An arginine near the end of the target chain is this site's most distinctive feature: a positively charged side chain that the antibody's light chain approached from several directions. The target was a single-stranded DNA-binding protein from Lewinellaceae, and the binder was an antibody Fv, a heavy-chain and a light-chain variable domain. Structures and outcomes alike were computed by a model, not measured in a laboratory. Residues are numbered sequentially along each chain, not by an antibody scheme.

Target sequence: MNQLTLIGQVRKPMTYHCTEGGRDMLRFAVATGGTETASNSKAGTTYYPALTEHHCIAWGPAALDLHAHLGKGDRLMINGELHYRTHRNRKGDLQRFAEIYVRGYTYL

Starting design, the first baseline: VH: DVQLQESGPSLVKPSQTLSLTCSVTGDSKRSGFRSWIRKFPGNRLEYMGYVFHEGNTFYNPSLKSRISITRDTSKNQYYLDLNSVTTEDTATYYCANFAGLYWGQGTLVTVSA VL: DIVLTQSPATLSVTPGNSVSLSCRASQSVDYFLHWYQQKSHESPRLLIKYADQRHSGIPSRFRGRGRGTRFRLSINSVETEDFGMYFCQQLGYRPYTFGGGTKLEIK

The two are predicted to dock like this:
Amino acid sequence: MNQLTLIGQVRKPMTYHCTEGGRDMLRFAVATGGTETASNSKAGTTYYPALTEHHCIAWGPAALDLHAHLGKGDRLMINGELHYRTHRNRKGDLQRFAEIYVRGYTYL
Amino acid sequence: DVQLQESGPSLVKPSQTLSLTCSVTGDSKRSGFRSWIRKFPGNRLEYMGYVFHEGNTFYNPSLKSRISITRDTSKNQYYLDLNSVTTEDTATYYCANFAGLYWGQGTLVTVSA
Amino acid sequence: DIVLTQSPATLSVTPGNSVSLSCRASQSVDYFLHWYQQKSHESPRLLIKYADQRHSGIPSRFRGRGRGTRFRLSINSVETEDFGMYFCQQLGYRPYTFGGGTKLEIK
Repeated sequence: MNQLTLIGQVRKPMTYHCTEGGRDMLRFAVATGGTETASNSKAGTTYYPALTEHHCIAWGPAALDLHAHLGKGDRLMINGELHYRTHRNRKGDLQRFAEIYVRGYTYL
Repeated sequence: DVQLQESGPSLVKPSQTLSLTCSVTGDSKRSGFRSWIRKFPGNRLEYMGYVFHEGNTFYNPSLKSRISITRDTSKNQYYLDLNSVTTEDTATYYCANFAGLYWGQGTLVTVSA
Repeated sequence: DIVLTQSPATLSVTPGNSVSLSCRASQSVDYFLHWYQQKSHESPRLLIKYADQRHSGIPSRFRGRGRGTRFRLSINSVETEDFGMYFCQQLGYRPYTFGGGTKLEIK
């Protein structure tokens, strides 16, 4: 089973295109991560956990629907599959990038 | 709730243009991905095409240059024009949102002399 | 265009029995396949999204499976309200084509 759920906020930019094979595709990012304000003593220092950006890919009518309805900062729940894309840099090193293939979503 | 309703003539003569309207309620006016789908006698479904952002359309090649799908965002309405119809265009026409999540009730259009 | 072939064309079943409907794609559509039910004089109703995800409000007796070119819709313990037409639609490549349908009827 390869299944995950994200609840987060949509980030810009979103990239739509249709591939040469006729696939409608949307690439977008969803940020997750809570912020709890942590302060130390009277210095007023605040700690914020780092946000995690997840690279998401939607295909077909889901791509069109998401692109048409989502605005910056909108909240979204995603059900998806985790995949890795491999890339070799100029030094020949193998680098892997996580991608989430959308299988379901709910506007929040 | 999103509601979709097709409207237009139920009878069209051959060689004329079939023109239908899809009225949408309960959805954001800033965005609109809308499809047109038709069902022929004998239960065969055909995906006709879509419009979503301005200038972003897709038309099924089977309809060649006969089809046009447009929108009026101020009225939240979506339009289908099918030119040069024949009796083979007799079908129930549906508008739909998002891959069939919401379908209109459908409108039967008969093409007959 | 991707052709979806549904079989059988007609399936007769006694209520309470289980059935399985087939949809085969002419090329891989990965998991991008939906199932719809359409009763007489009604609009299509979405049952299953992305091969195996029940849409909200769909009874658990409906289950989808498959990936690539072969897909099945199972209905466990068919109820009288389940009779009607069933269509698959691929959403991988435009035009987003439909199968020819399976008629589920009372035996």

That arginine is R103. In the starting model, light-chain D52 formed a salt bridge with it, while light-chain Y31 packed against it and hydrogen-bonded to the backbone of its neighbour V102. Beside them lay a greasy patch around the target's P61 and L64, covered largely by heavy-chain F33, F52 and F98 and light-chain L91. At the far edge, the target's D24 met light-chain R94 and Y96. Each step below made its swaps on the baseline of the moment.

The first step combined heavy-chain R30Q with light-chain F32L and Y96R. R30, in CDR-H1, only grazed the target's H69; F32, in CDR-L1, packed on W59; Y96, in CDR-L3, hydrogen-bonded to D24 and packed on G60 and P61. Together, the swaps were predicted to be a large loss for binding, so the baseline stayed. The model settled on no reliable pose, leaving no new contacts to read. Lost aromatic surface at F32 and Y96 is a plausible reason.

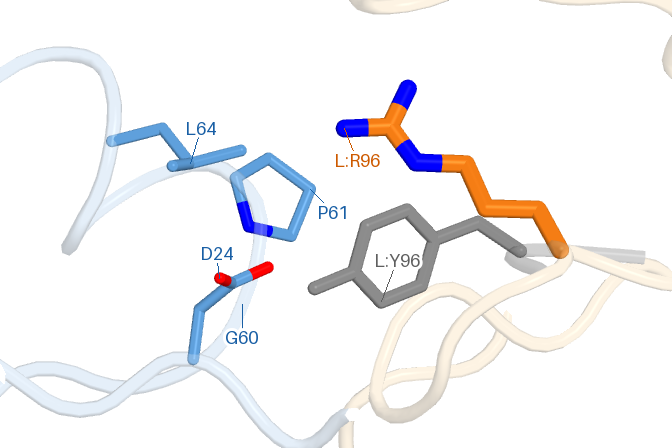
Light-chain Y96R near the target's D24, G60, P61 and L64, with the old side chain in gray, the new one in orange and target residues in blue. Dashes in these pictures mark polar contacts in a single prediction; the discussion ignores those that don't recur across predictions.

Next came heavy-chain R30F and N56D with light-chain L91P. R30 and N56 made only slight contact, with H69 and Y16 respectively, while L91 packed on P61. Engineered into the baseline, the trio was predicted to loosen binding greatly, and it was not carried forward. Again the pose was too uncertain to interpret. Proline restricts a backbone, so L91P may have disturbed the CDR-L3 loop.

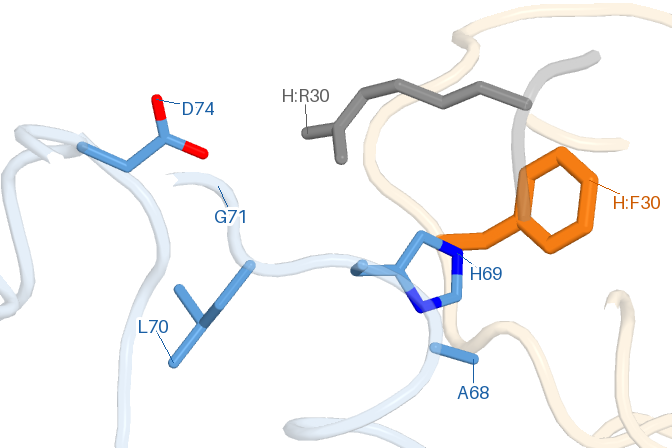
Heavy-chain R30F laid onto the earlier design's pose, near the target's H69 and D74.

The third step joined heavy-chain F52A and A99P to light-chain Y31L. F52, in CDR-H2, packed on Y16, L64 and H67; A99, in CDR-H3, lightly touched P61; Y31 held V102 and R103 as described. As a variant of the baseline, this was predicted to be a far weaker binder, and the baseline was kept. No dependable pose emerged. Leucine cannot replace tyrosine's hydrogen bond to V102, which may explain part of the loss.

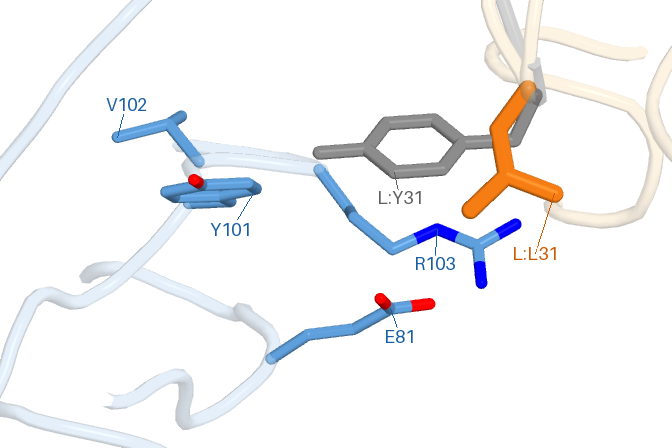
Light-chain Y31L laid onto the earlier design's pose, near the target's V102 and R103.

Heavy-chain F52N, E54K and A99P were then tried together. F52 and A99 had the contacts just given, and E54, also in CDR-H2, had no steady contact. Within the binder, these changes were predicted to increase affinity for the target, a plain gain, and the trio became the new baseline. N52 now only brushed A68, K54's side chain hydrogen-bonded to A68's backbone, and P99 packed on P61. Nearby, F33 exchanged P61 for A68 and F98 added L64, although heavy-chain Y50 lost its hydrogen bond to D24. The extra greasy contact from P99 is one likely contributor, but the swaps were not separated.

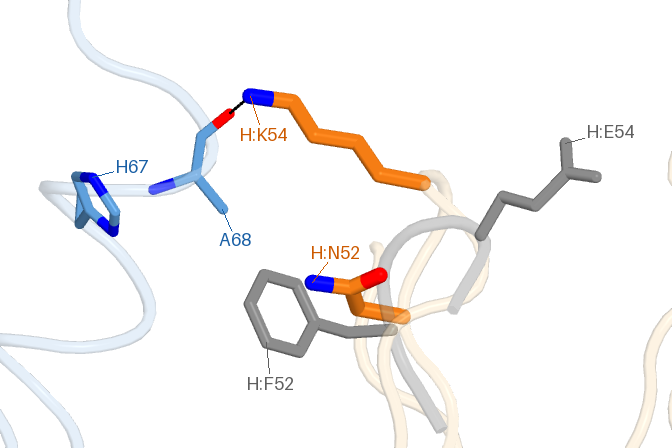
Heavy-chain F52N and E54K near the target's H67 and A68, with the old binder laid onto the new pose.

On that new baseline, heavy-chain G32E was paired with light-chain Y31P and Y50K. G32 barely met H69, Y31 still held V102 and R103, and Y50's backbone hydrogen-bonded to R103. For these swaps and binding to the target, the predicted direction was downward, by a plain margin, so they were dropped. E32 and P31 had no steady contact, while K50's side chain hydrogen-bonded to R103's backbone. Proline's lack of a hydroxyl to replace tyrosine's probably mattered.

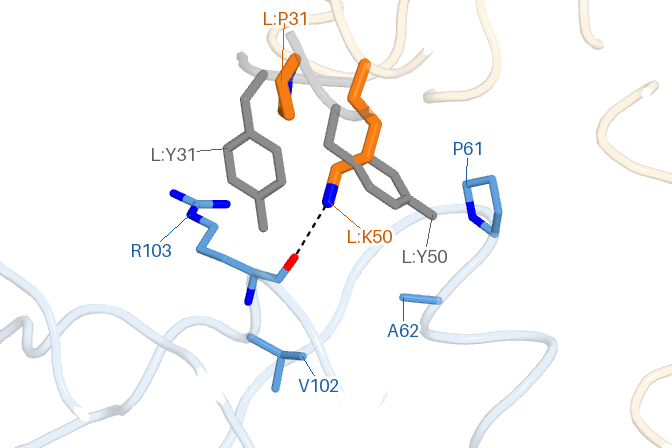
Light-chain Y31P and Y50K near the target's V102 and R103.

The following step changed three CDR-L3 residues: light-chain L91E, Y93L and R94D. L91 packed on P61 and Y93 on R23; R94 packed on C18 and G22, paired with G22 backbone to backbone, and formed a salt bridge with D24. The combination was predicted to be a severe loss for binding, and the baseline stood. The interface could not be modelled with confidence. R94D would set one negative charge against another at D24, a likely problem.

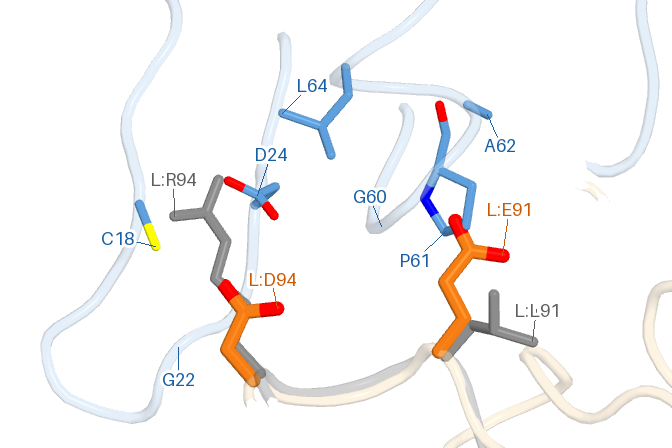
Light-chain L91E and R94D laid onto the earlier design's pose, near the target's P61, G22 and D24.

Heavy-chain F33R and F98G then accompanied light-chain Y93R. F33 packed on L64 and A68, F98 on P61 and L64, and Y93 on R23. Engineered into the baseline, they were predicted to loosen binding to the target substantially, and were set aside. This time a pose could be read: R33 kept L64 but not A68, G98 touched nothing steadily, and R93 still lay against R23. Losing two aromatic rings from the greasy patch is the simplest explanation.

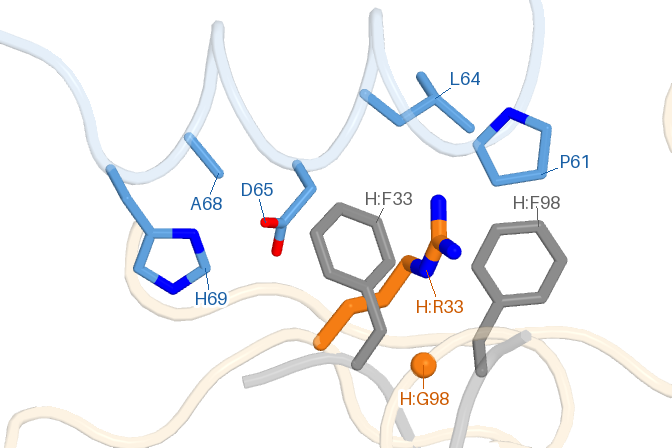
Heavy-chain F33R and F98G near the target's P61, L64 and A68.

Next, heavy-chain G32Y was combined with light-chain Y31Q and D52G. G32 made only slight contact with H69, Y31 held V102 and R103, and D52 kept its salt bridge with R103. As a variant of the baseline, the set was predicted to be a weaker binder, plainly though not drastically, and it was rejected. Y32 packed on A68 and H69, and Q31 hydrogen-bonded to R103, but G52 had no steady contact. The missing salt bridge probably outweighed those additions.

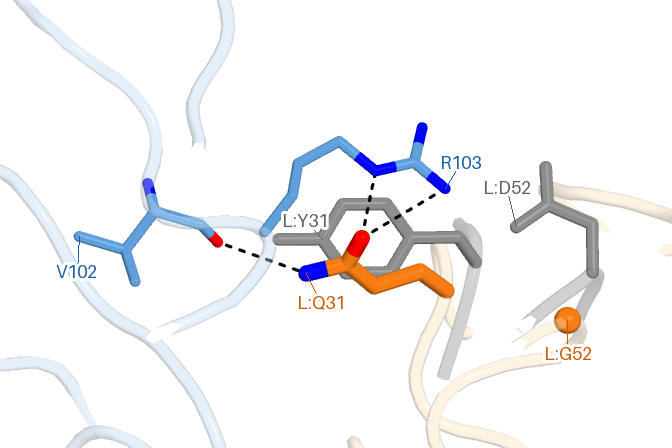
Light-chain Y31Q and D52G near the target's V102 and R103.

Light-chain F32N, D52Y and R94L followed. F32 packed on W59 and P61, D52 was paired with R103, and R94 had its G22 and D24 contacts. Within the binder, these changes were predicted to decrease affinity for the target sharply, leaving the baseline unchanged. No trustworthy pose was available. Both D52Y and R94L remove a charged partner from a salt bridge, a reasonable cause.

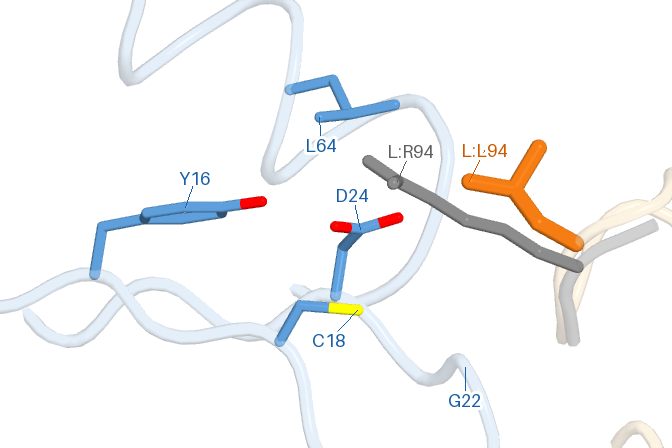
Light-chain R94L laid onto the earlier design's pose, near the target's C18, G22 and D24.

Heavy-chain R30T and F33H were then tried with light-chain L91W. In this baseline R30 hydrogen-bonded to H69 through both its backbone and its side chain, and packed on H69 and Y107; F33 packed on L64 and A68, and L91 on P61. For the trio and binding to the target, the predicted direction was steeply downward, so none was retained. The model gave no firm placement. Histidine is more polar than phenylalanine, and so probably suits L64 and A68 less well.

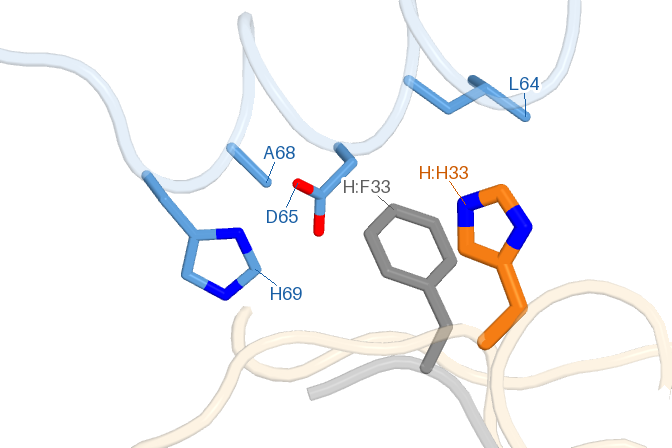
Heavy-chain F33H laid onto the earlier design's pose, near the target's L64 and A68.

Another step brought together heavy-chain K29I and F58Y and light-chain Q53E. K29 and F58 had no steady contact, and Q53 only skimmed R103. The group was predicted to be a large loss for binding, and the baseline remained. None of the new residues made steady contact, while R30 lost Y107 and K54 lost its hydrogen bond to A68. Those losses may contribute, but the contacts do not fully account for so large a drop.

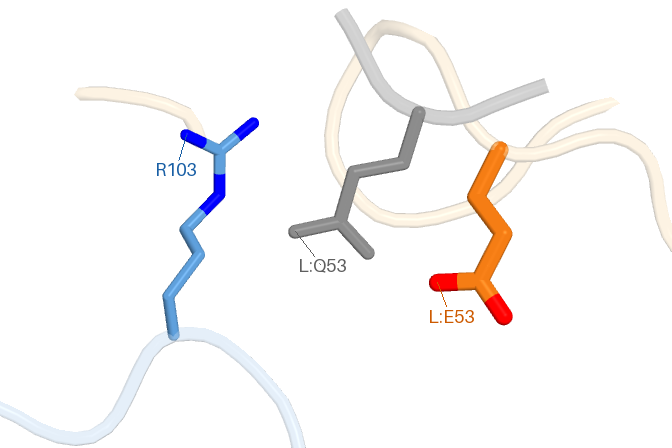
Light-chain Q53E near the target's R103.

Heavy-chain R30M and K54Y were next joined by light-chain R94E. R30 engaged H69 and Y107, K54 hydrogen-bonded to A68's backbone, and R94 made its salt bridge with D24. Engineered into the baseline, the trio was predicted to loosen binding markedly, and it was discarded. The predicted pose was not dependable. As with R94D, a negative side chain facing D24 should be unfavorable.

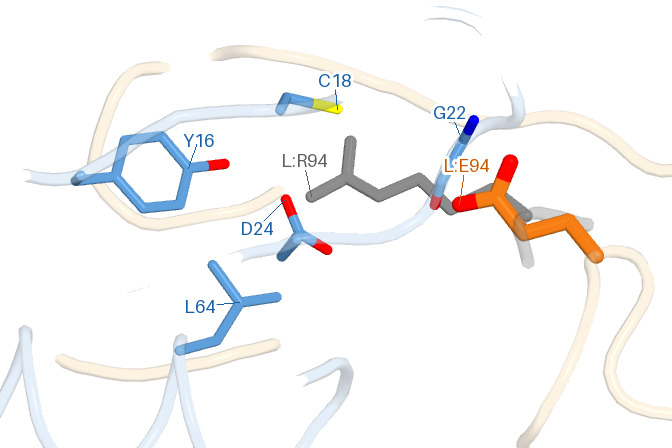
Light-chain R94E near the target's G22 and D24.

Light-chain L91R, Y93F and Y96G came after that. L91 packed on P61, Y93 packed on R23, and Y96 hydrogen-bonded to D24. As a variant of the baseline, this was predicted to be a much weaker binder, so the baseline held. There was no clear pose to examine. Glycine has no side chain with which to keep Y96's hydrogen bond, a likely part of the loss.

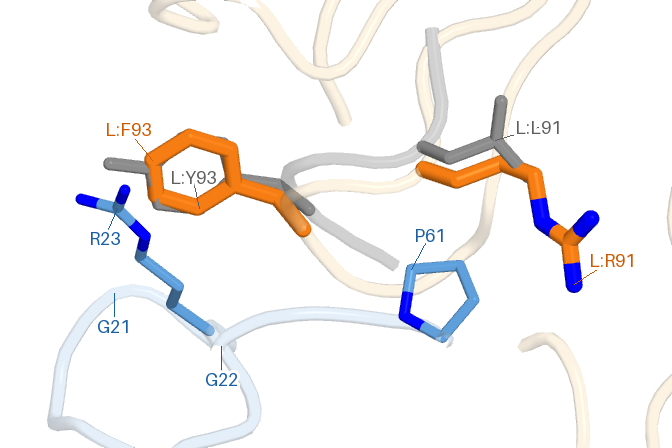
Light-chain L91R and Y93F near the target's P61 and R23.

Heavy-chain R30Q returned, now with light-chain G92L and Y93R. R30 still engaged H69 and Y107, G92 lightly touched G22 and R23, and Y93 packed on R23. Within the binder, the changes were predicted to decrease affinity for the target heavily, and were abandoned. The model could not place the complex reliably. Like charges on R93 and R23 may have contributed.

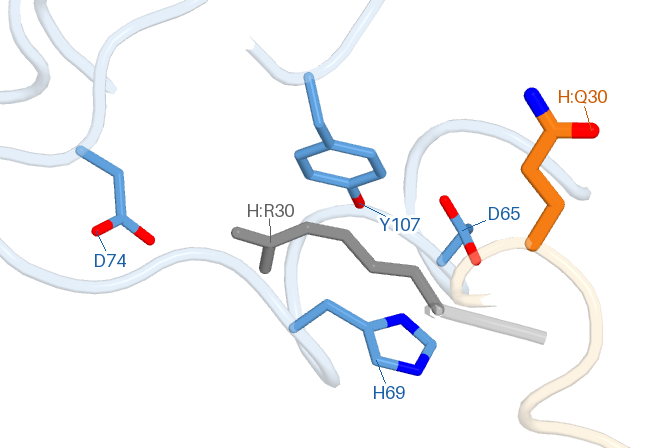
Heavy-chain R30Q laid onto the earlier design's pose, near the target's H69 and Y107.

Heavy-chain G32Y was also retried, this time beside light-chain Q53D and Y93D. G32 and Q53 made only marginal contacts, with H69 and R103, while Y93 packed on R23. For this set and binding to the target, the predicted direction was strongly downward, and the baseline was retained. New contacts could not be assigned. Aspartate is too small to replace tyrosine's packing surface, a possible factor.

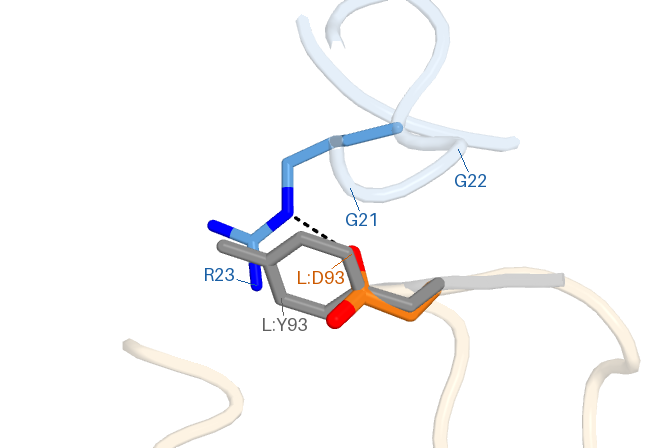
Light-chain Y93D near the target's G22 and R23.

Finally, heavy-chain H53P, G100P and L101V were introduced together. H53 hydrogen-bonded to A68's backbone and packed on A68 and H69; G100 and L101, in CDR-H3, had no steady contact. The combination was predicted to be a plain gain for binding, and it became the baseline. P53 only skimmed H69, P100 and V101 still lacked steady contacts, and K54 lost its hydrogen bond to A68. The contacts therefore do not explain the gain; stiffer loops from the two prolines are one possibility.

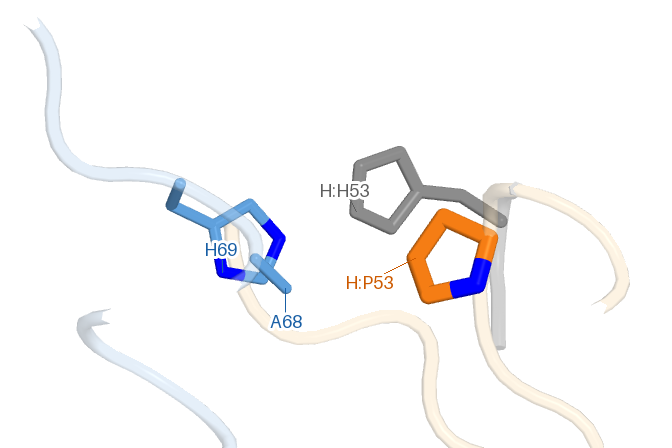
Heavy-chain H53P near the target's A68 and H69.

This last baseline was the best design overall, predicted to bind far better than the start, with moderate confidence in its interface. It carried heavy-chain F52N, H53P, E54K, A99P, G100P and L101V; its light chain was unchanged.

Final design: VH: DVQLQESGPSLVKPSQTLSLTCSVTGDSKRSGFRSWIRKFPGNRLEYMGYVNPKGNTFYNPSLKSRISITRDTSKNQYYLDLNSVTTEDTATYYCANFPPVYWGQGTLVTVSA VL: DIVLTQSPATLSVTPGNSVSLSCRASQSVDYFLHWYQQKSHESPRLLIKYADQRHSGIPSRFRGRGRGTRFRLSINSVETEDFGMYFCQQLGYRPYTFGGGTKLEIK

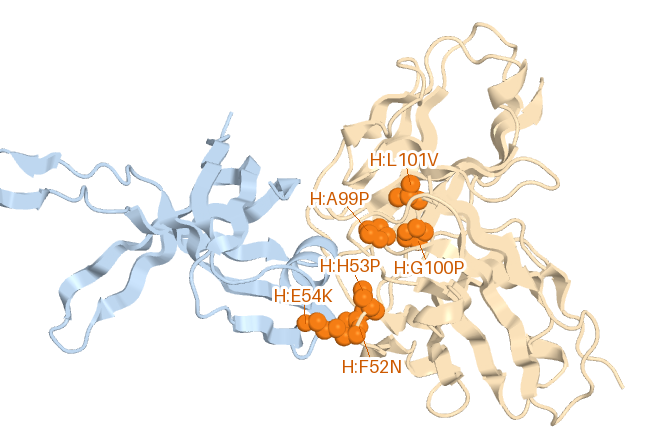
The whole final complex, with the target in pale blue, the binder in pale orange and the side chains that differ from the start shown as orange spheres.

What does this target appear to want from a binder? Toward R103 and V102, the predictions favor an acidic residue at light-chain 52 and tyrosine at light-chain 31; every replacement there sat in a losing set. Toward D24, they favor arginine at light-chain 94, since acidic and greasy substitutes alike came with large losses, and tyrosine at light-chain 96. Around P61 and L64, they favor aromatic rings at heavy-chain 33 and 98 and leucine at light-chain 91, with light-chain F32 covering W59 and P61. Keeping light-chain Y93 against R23 and heavy-chain R30 near H69 and Y107 is also the safer choice. Because swaps were always grouped, these are patterns, not proven single-residue effects.

Heavy-chain position 52 was more tolerant: its phenylalanine gave way to asparagine in a gaining set, though alanine appeared in a losing one. The prolines at heavy-chain 53, 99 and 100 also came with gains, but A99P had earlier been part of a failed trio, so its benefit may depend on its companions. The predictions advise against removing the charged partners of R103 and D24, putting acidic groups opposite D24, or trimming the aromatic cover over the greasy patch.